The target was a DNA-binding transcriptional regulator of the MerR family from Gammaproteobacteria, and the sequence used may represent a single domain. Its site combined a leucine-rich helical surface with neighbouring loops that offered backbone groups and charged side chains.

Target sequence: MYRISELAAKVGLSRSTLLYYEKMGLISSRRQANGYRAYSDQDLQQLKLLQQLQAGGLTLRECQACLETRIDRTLLLERLQTLEQEITEKQQSRDLLASMLGMASMRGGTRHWKARHRERT

Starting minibinder, 68 residues: SEEDRIERLLDRHGPDHRREYNIPYLAELFARAEARRSSGEEREDALRRAESNLRRQIELVRELEAAE

Folding the sequences together gives this model.
């Protein structure tokens, strides 16, 4: 079980953000005998899920809707595919800029990375 | 489909149970995506999380079915 400050530290969020999430119903606490809020390992995993959803481009309201209504799997899959395409495009842009700057001499670390991304040919 | 069957089951049992199901469902999806972009221990950790969340989904469905 975690106190709110411990939970906040583990996920890199402020106490005020966690209290706001609790008000929105995105996490929930139980009261201990002394009246203090306690959070479970499940609450920690739920917060990590919320962070992943927001990193995927969902607003906080959209994250709430995903928890409270029927999940549209097709919409989520399309969002995921869009993000994967954006990642590919960003990697191509990085490689173009590196080539334009003559950065082939940085091949030590870049060589290792390029071996993983054979598709550039 | 099994997905439609689960959705109808969740509709019959109300929003609290839907929330309980949706959390591990989404967590599994993200864990599998993480595994696809990871290797070694990070990949294995992600796959273990996906499996745990799948088990939670199955457990919840069985509990709801038993309550009917």
């Amino acid at each position: 079980m975690y106190r709110i400050s411990e939970l906040a530290a583990k996920v890199g969020l402020s106490r005020s953000t966690l209290l706001y999430y609790e008000k929105m119903g995105l996490i929930s606490s139980r009261r201990q005998a002394n009246g203090y809020r306690a959070y479970s390992d499940q609450d920690l995993q739920q917060l990590k899920l919320l962070q992943q959803l927001q990193a995927g481009g969902l607003t906080l309201r959209e994250c709430q809707a995903c928890l409270e209504t029927r999940i549209d799997r097709t919409l989520l899959l399309e969002r995921l595919q869009t993000l994967e395409q954006e990642i590919t495009e960003k990697q191509q842009s990085r490689d173009l800029l590196a080539s334009m700057l003559g950065m082939a001499s940085m091949r030590g670390g870049t060589r290792h990375w390029k071996a993983r991304h054979r598709e550039r040919t | 489909s099994e997905e439609d069957r689960i959705e109808r089951l969740l509709d019959r049992h109300g929003p609290d149970h839907r929330r309980e199901y949706n959390i591990p469902y989404l967590a599994e999806l993200f864990a599998r995506a993480e595994a696809r972009r990871s290797s070694g221990e990070e990949r294995e950790d992600a796959l273990r999380r996906a499996e745990s969340n799948l088990r939670r989904q199955i457990e919840l469905v069985r509990e709801l079915e038993a309550a009917e």

The binder met this site mainly through its second helix, while its first helix reached target Arg70. Each variant carried substitutions in the binder and was compared with the incumbent, the best design up to that point. All structures and effects on binding were computed, not measured, and are at best reasonable guesses.

## Variant 1: positions 23 and 25

Ile23→Glu/Tyr25→Gly was predicted to impair binding. Ile23 had rested against target Gln46 and Tyr25 against target Ile71, but the variant could not be placed reliably. Adding charge near a nonpolar surface, removing a ring and loosening helix 2 with glycine could each have contributed.

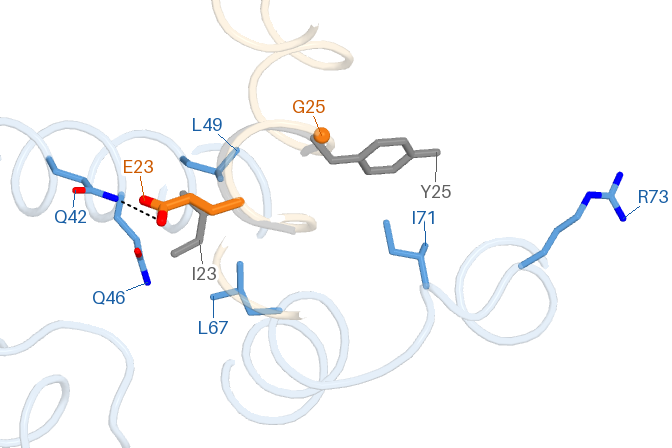
Ile23→Glu/Tyr25→Gly near target Gln46, Leu49 and Ile71, with old side chains gray, new ones orange and target residues blue. In every panel, a dashed line is a polar contact in that particular model; the text counts only contacts that most of the models share.

## Variant 2: positions 7, 24 and 56

Glu7→Asn/Pro24→Leu/Arg56→Lys was predicted to improve binding and became the incumbent. Asn7 still touched target Arg70, without the salt bridge, and positions 24 and 56 made no consistent target contact before or after. Binder Ile23 gained target Leu49, while binder Leu26 lost target Ile71. These contacts offered no clear explanation, although removing proline may have steadied helix 2.

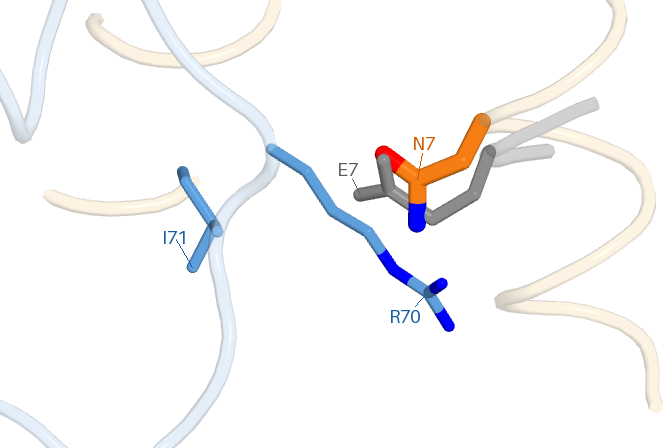
Glu7→Asn beside target Arg70 and Ile71.

## Variant 3: positions 22 and 34

The Asn22→Thr/Glu34→Ser variant was predicted to impair binding and had no dependable pose. Asn22 had hydrogen-bonded to the backbone of target Cys66, Leu67 and Thr69, whereas Glu34 had no regular partner on the target. The shorter, branched threonine probably could not reproduce that network.

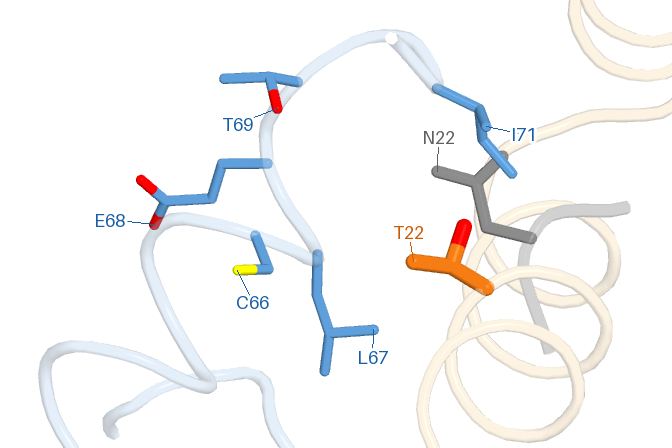
Asn22→Thr near target Cys66, Leu67 and Thr69.

## Variant 4: positions 4, 7 and 34

Asp4→Glu/Asn7→Lys/Glu34→Asp was predicted to impair binding severely. Asp4 had formed a salt bridge with target Arg70, and Asn7 had lain against the same residue. Lysine may have repelled that arginine, but with an uncertain pose and three changes, the cause remained open.

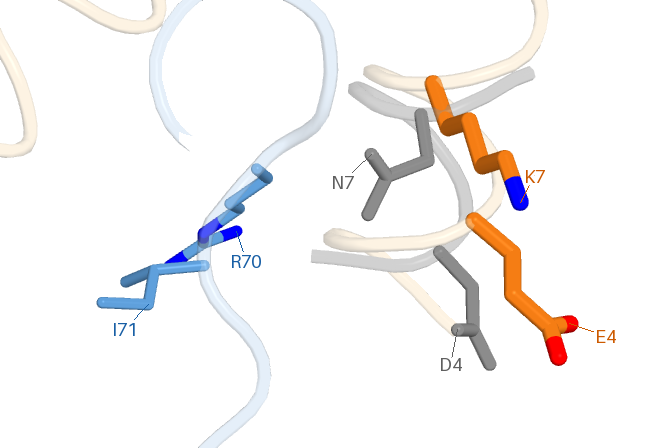
Asp4→Glu/Asn7→Lys near target Arg70 and Ile71.

## Variant 5: positions 7 and 25

Asn7→Glu/Tyr25→Leu was predicted to impair binding, even though Glu7 still touched target Arg70 and Leu25 still touched target Ile71. Nearby, binder Ile23 exchanged target Leu49 for Leu67, binder Leu26 regained target Ile71, and binder Arg18 lost target Arg70. This mixed rearrangement did not account for the decline.

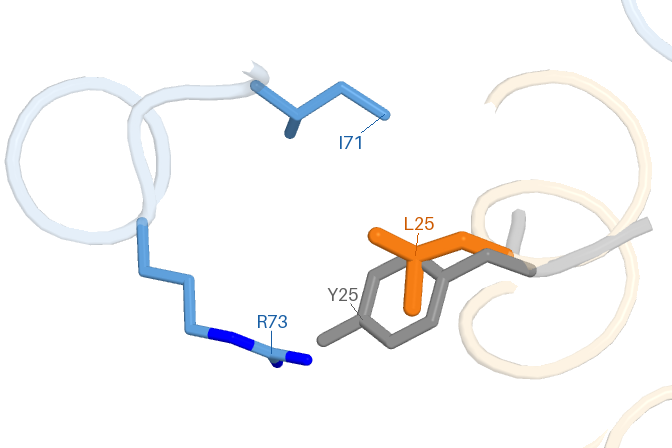
Tyr25→Leu beside target Ile71 and Arg73.

## Variant 6: positions 18 and 19

A large impairment of binding was predicted for Arg18→Glu/Arg19→Pro, which left the pose unresolved. Arg18 had lain along target Glu68, Thr69 and Arg70, while Arg19 had bonded to the backbone of target Gly25 and paired with Glu68. The substitutions removed two positive charges near that glutamate, added a negative one and risked distorting the helix with proline.

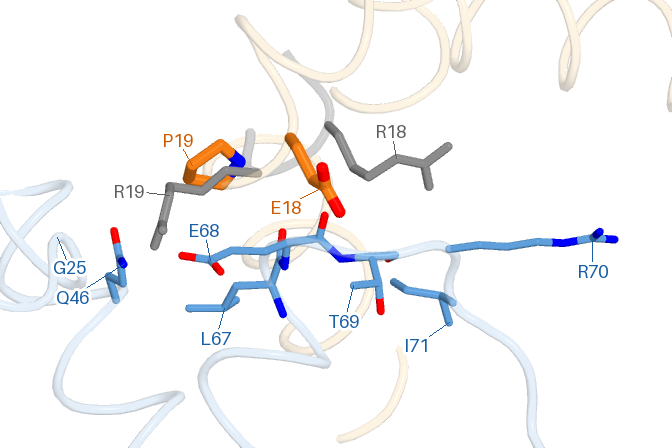
Arg18→Glu/Arg19→Pro, overlaid on the incumbent's pose, near target Gly25, Glu68 and Arg70.

## Variant 7: positions 22 and 23

Asn22→Phe/Ile23→Val was predicted to impair binding greatly, and no credible placement emerged. Phenylalanine could not supply the hydrogen bonds that Asn22 had made to the target backbone, and valine shortened a side chain that had reached target Gln46 and Leu49. Either loss might have mattered.

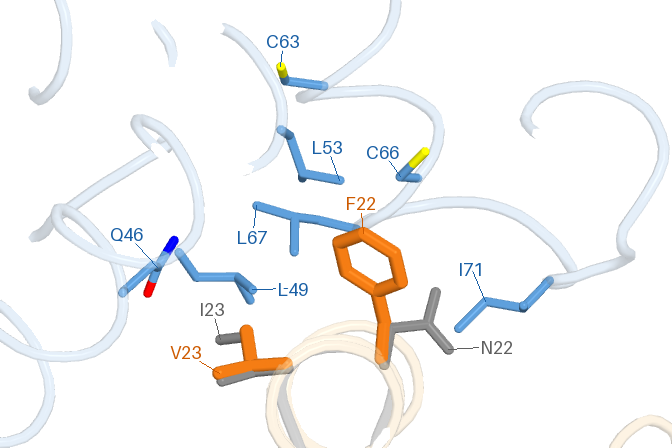
Asn22→Phe/Ile23→Val, overlaid on the incumbent's pose, near target Gln46, Leu49, Cys66 and Leu67.

## Variant 8: positions 7 and 20

Asn7→Glu/Glu20→Trp was predicted to improve binding and replaced the incumbent. Glu20 had made no lasting target contact, but Trp20 spread across target Gln42, Gln45, Gln46 and Leu49. Its broad ring probably supplied the gain by covering unused surface, since position 7 simply continued to touch target Arg70. Binder Asp16 also gained a hydrogen bond to target Ser28, although binder Arg19 lost its salt bridge.

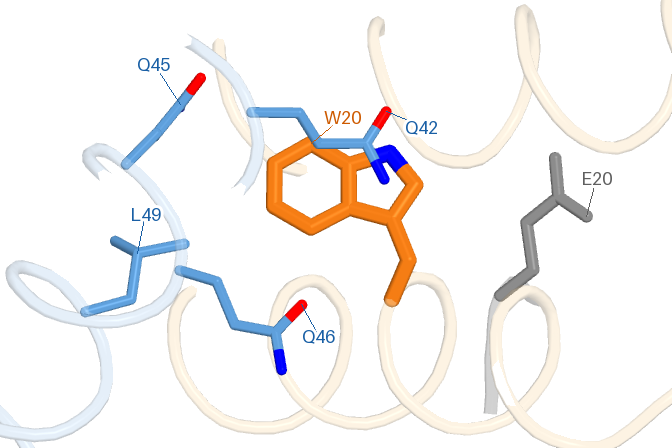
Glu20→Trp against target Gln42, Gln45, Gln46 and Leu49.

## Variant 9: positions 18 and 53

Arg18→Lys/Asn53→Phe was predicted to impair binding sharply. Lys18 kept the contact with target Thr69. In helix 3, Phe53 settled against target Leu49, which Asn53 had only grazed, while binder Ala27 lost that leucine. The new ring may have crowded helix 2, but the contacts scarcely explained so large an effect.

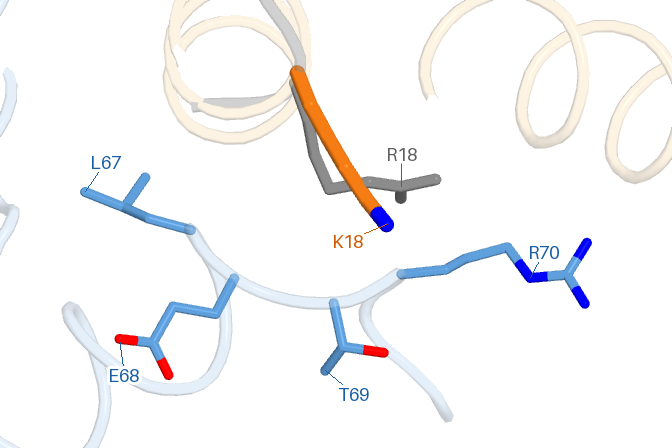
Arg18→Lys near target Glu68, Thr69 and Arg70.

## Variant 10: positions 4, 20 and 23

For Asp4→Glu/Trp20→Lys/Ile23→His, the prediction was strongly impaired binding. Glu4 lost the salt bridge to target Arg70, and Lys20 held none of the tryptophan's contacts. His23 kept target Gln46 and Leu67 but gave up Leu49, Leu50 and Leu53, and the binder shifted. The more polar replacements apparently suited this largely nonpolar surface poorly.

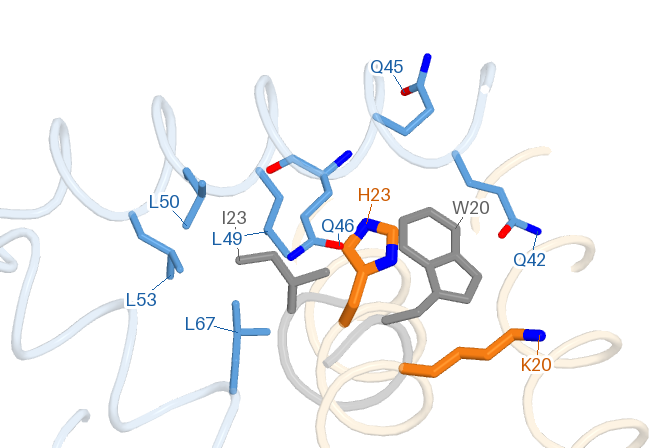
Trp20→Lys/Ile23→His near target Gln42, Gln46, Leu49, Leu50 and Leu53.

## Variant 11: positions 22 and 26

Asn22→Phe/Leu26→Asn was predicted to improve binding and was carried forward. Phe22 gave up the backbone hydrogen bonds and lay along target Leu67 through Arg70. Asn26, replacing a leucine that had touched target Leu53, Cys66 and Ile71, bonded to the backbone of Cys66, Thr69 and Ile71. Binder Arg18 and Arg19 gained polar bonds to target Glu68, while binder Asp4 lost its salt bridge.

In effect, the asparagine had moved one helical turn. This may explain why Phe22 was accommodated here but not in variant 7, which had no replacement for the lost bonds, though it also carried Val23.

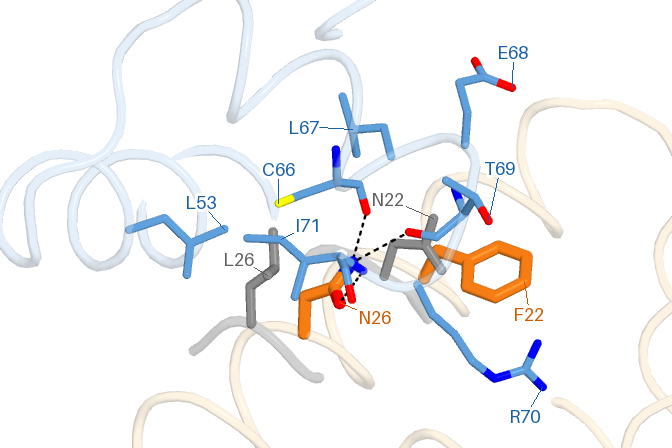
Asn22→Phe/Leu26→Asn along target Cys66 through Ile71.

## Variant 12: positions 16, 22 and 23

Asp16→Glu/Phe22→Trp/Ile23→Met was predicted to impair binding markedly. Trp22 kept the phenylalanine's partners and Met23 retained the target leucines while adding Gln46. However, Glu16 lost the hydrogen bond to target Ser28, position 23 lost a backbone bond to target Cys66, and binder Arg19 parted from target Glu68. The longer side chains may have disturbed the fit these polar bonds required.

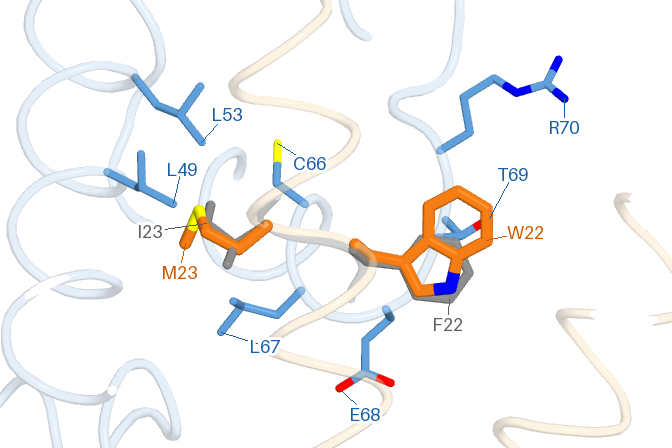
Phe22→Trp/Ile23→Met near target Leu49, Leu53 and Cys66 through Arg70.

## Variant 13: positions 18 and 22

Arg18→Ser/Phe22→Met was predicted to impair binding heavily and could not be positioned with confidence. Serine was probably too short to make the bond from Arg18 to the backbone of target Glu68. Flexible methionine also lacked the flat face that Phe22 had laid against target Leu67 through Arg70.

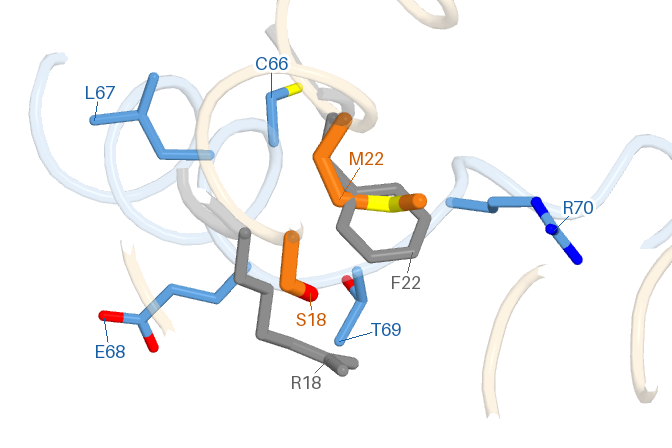
Arg18→Ser/Phe22→Met near target Leu67 through Arg70.

## Variant 14: positions 24 and 26

Severely impaired binding was predicted for Leu24→Ile/Asn26→Asp, with no trustworthy pose. Leu24 by now touched target Leu49, and isoleucine may have fitted differently. The likelier problem was Asp26, which resembled asparagine in shape but could not donate hydrogen bonds to the target's backbone carbonyls and brought a negative charge close to them.

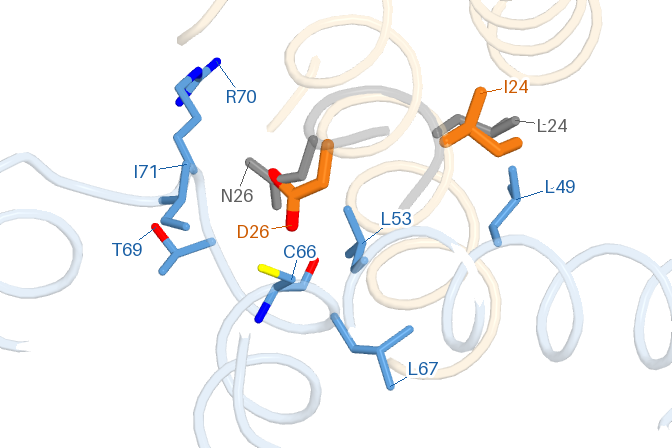
Leu24→Ile/Asn26→Asp, overlaid on the incumbent's pose, near target Leu49, Cys66, Thr69 and Ile71.

## Variant 15: positions 7 and 20

Glu7→Asp/Trp20→Thr was predicted to impair binding substantially. Asp7 preserved the salt bridge that Glu7 formed with target Arg70 in the incumbent. Thr20, by contrast, lost all the tryptophan's packing and its hydrogen bond to target Gln42, and binder Ala27 lost target Leu49. Removal of the ring was therefore the more plausible cause.

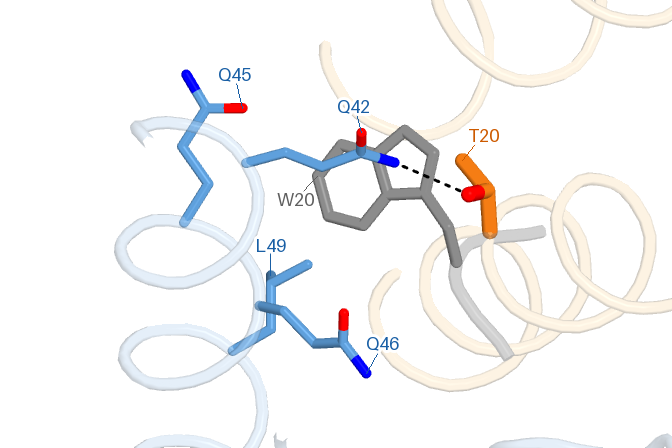
Trp20→Thr near target Gln42, Gln45, Gln46 and Leu49.

## Variant 16: positions 19, 20 and 30

Arg19→Phe/Trp20→Val/Phe30→Val was predicted to impair binding greatly, and its placement was uncertain. Phe19 could not pair with target Glu68 as arginine had. The valines replaced two rings, one covering target Leu49 and the nearby glutamines, the other target Leu53, Leu58 and Ile71. The individual costs could not be separated.

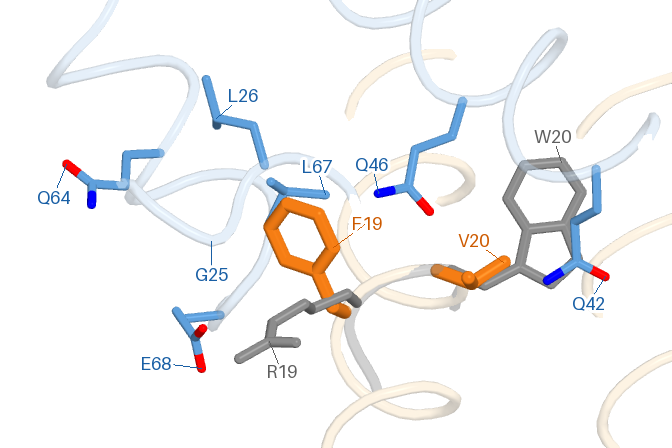
Arg19→Phe/Trp20→Val, overlaid on the incumbent's pose, near target Gln42, Gln46, Leu67 and Glu68.

## The resulting design

Variant 11 was the best overall, with a confidently modelled interface and much better predicted binding than the start. It carried Glu20→Trp/Asn22→Phe/Pro24→Leu/Leu26→Asn/Arg56→Lys, position 7 having returned to glutamate.

Final sequence: SEEDRIERLLDRHGPDHRRWYFILYNAELFARAEARRSSGEEREDALRRAESNLRKQIELVRELEAAE

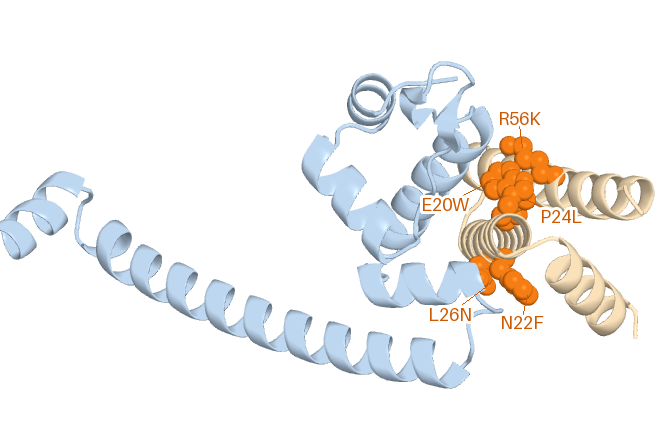
The final complex, with the target pale blue, the binder pale orange and side chains that differ from the start as orange spheres.

The predictions favored an interface carried by helix 2, with nonpolar bulk against the target's helices. Binder position 20 suited a broad aromatic ring over target Gln42, Gln45, Gln46 and Leu49. Position 23 suited isoleucine among the target leucines, flanked by Leu24 and Phe30. Along target Cys66 through Ile71, the preferred arrangement was a phenylalanine at 22 together with an asparagine at 26 to bond the backbone. Around the edges, the best design had arginines at 18 and 19 facing target Glu68, aspartate at 16 for target Ser28, and an acid at 7 for target Arg70.

The predictions argued against small or charged residues at 20, polar residues at 23, proline or glycine in helix 2, and a positive charge facing target Arg70. They also disfavored removing the backbone-bonding asparagine without supplying another. Because every variant combined substitutions, these preferences remained inferences from the series as a whole.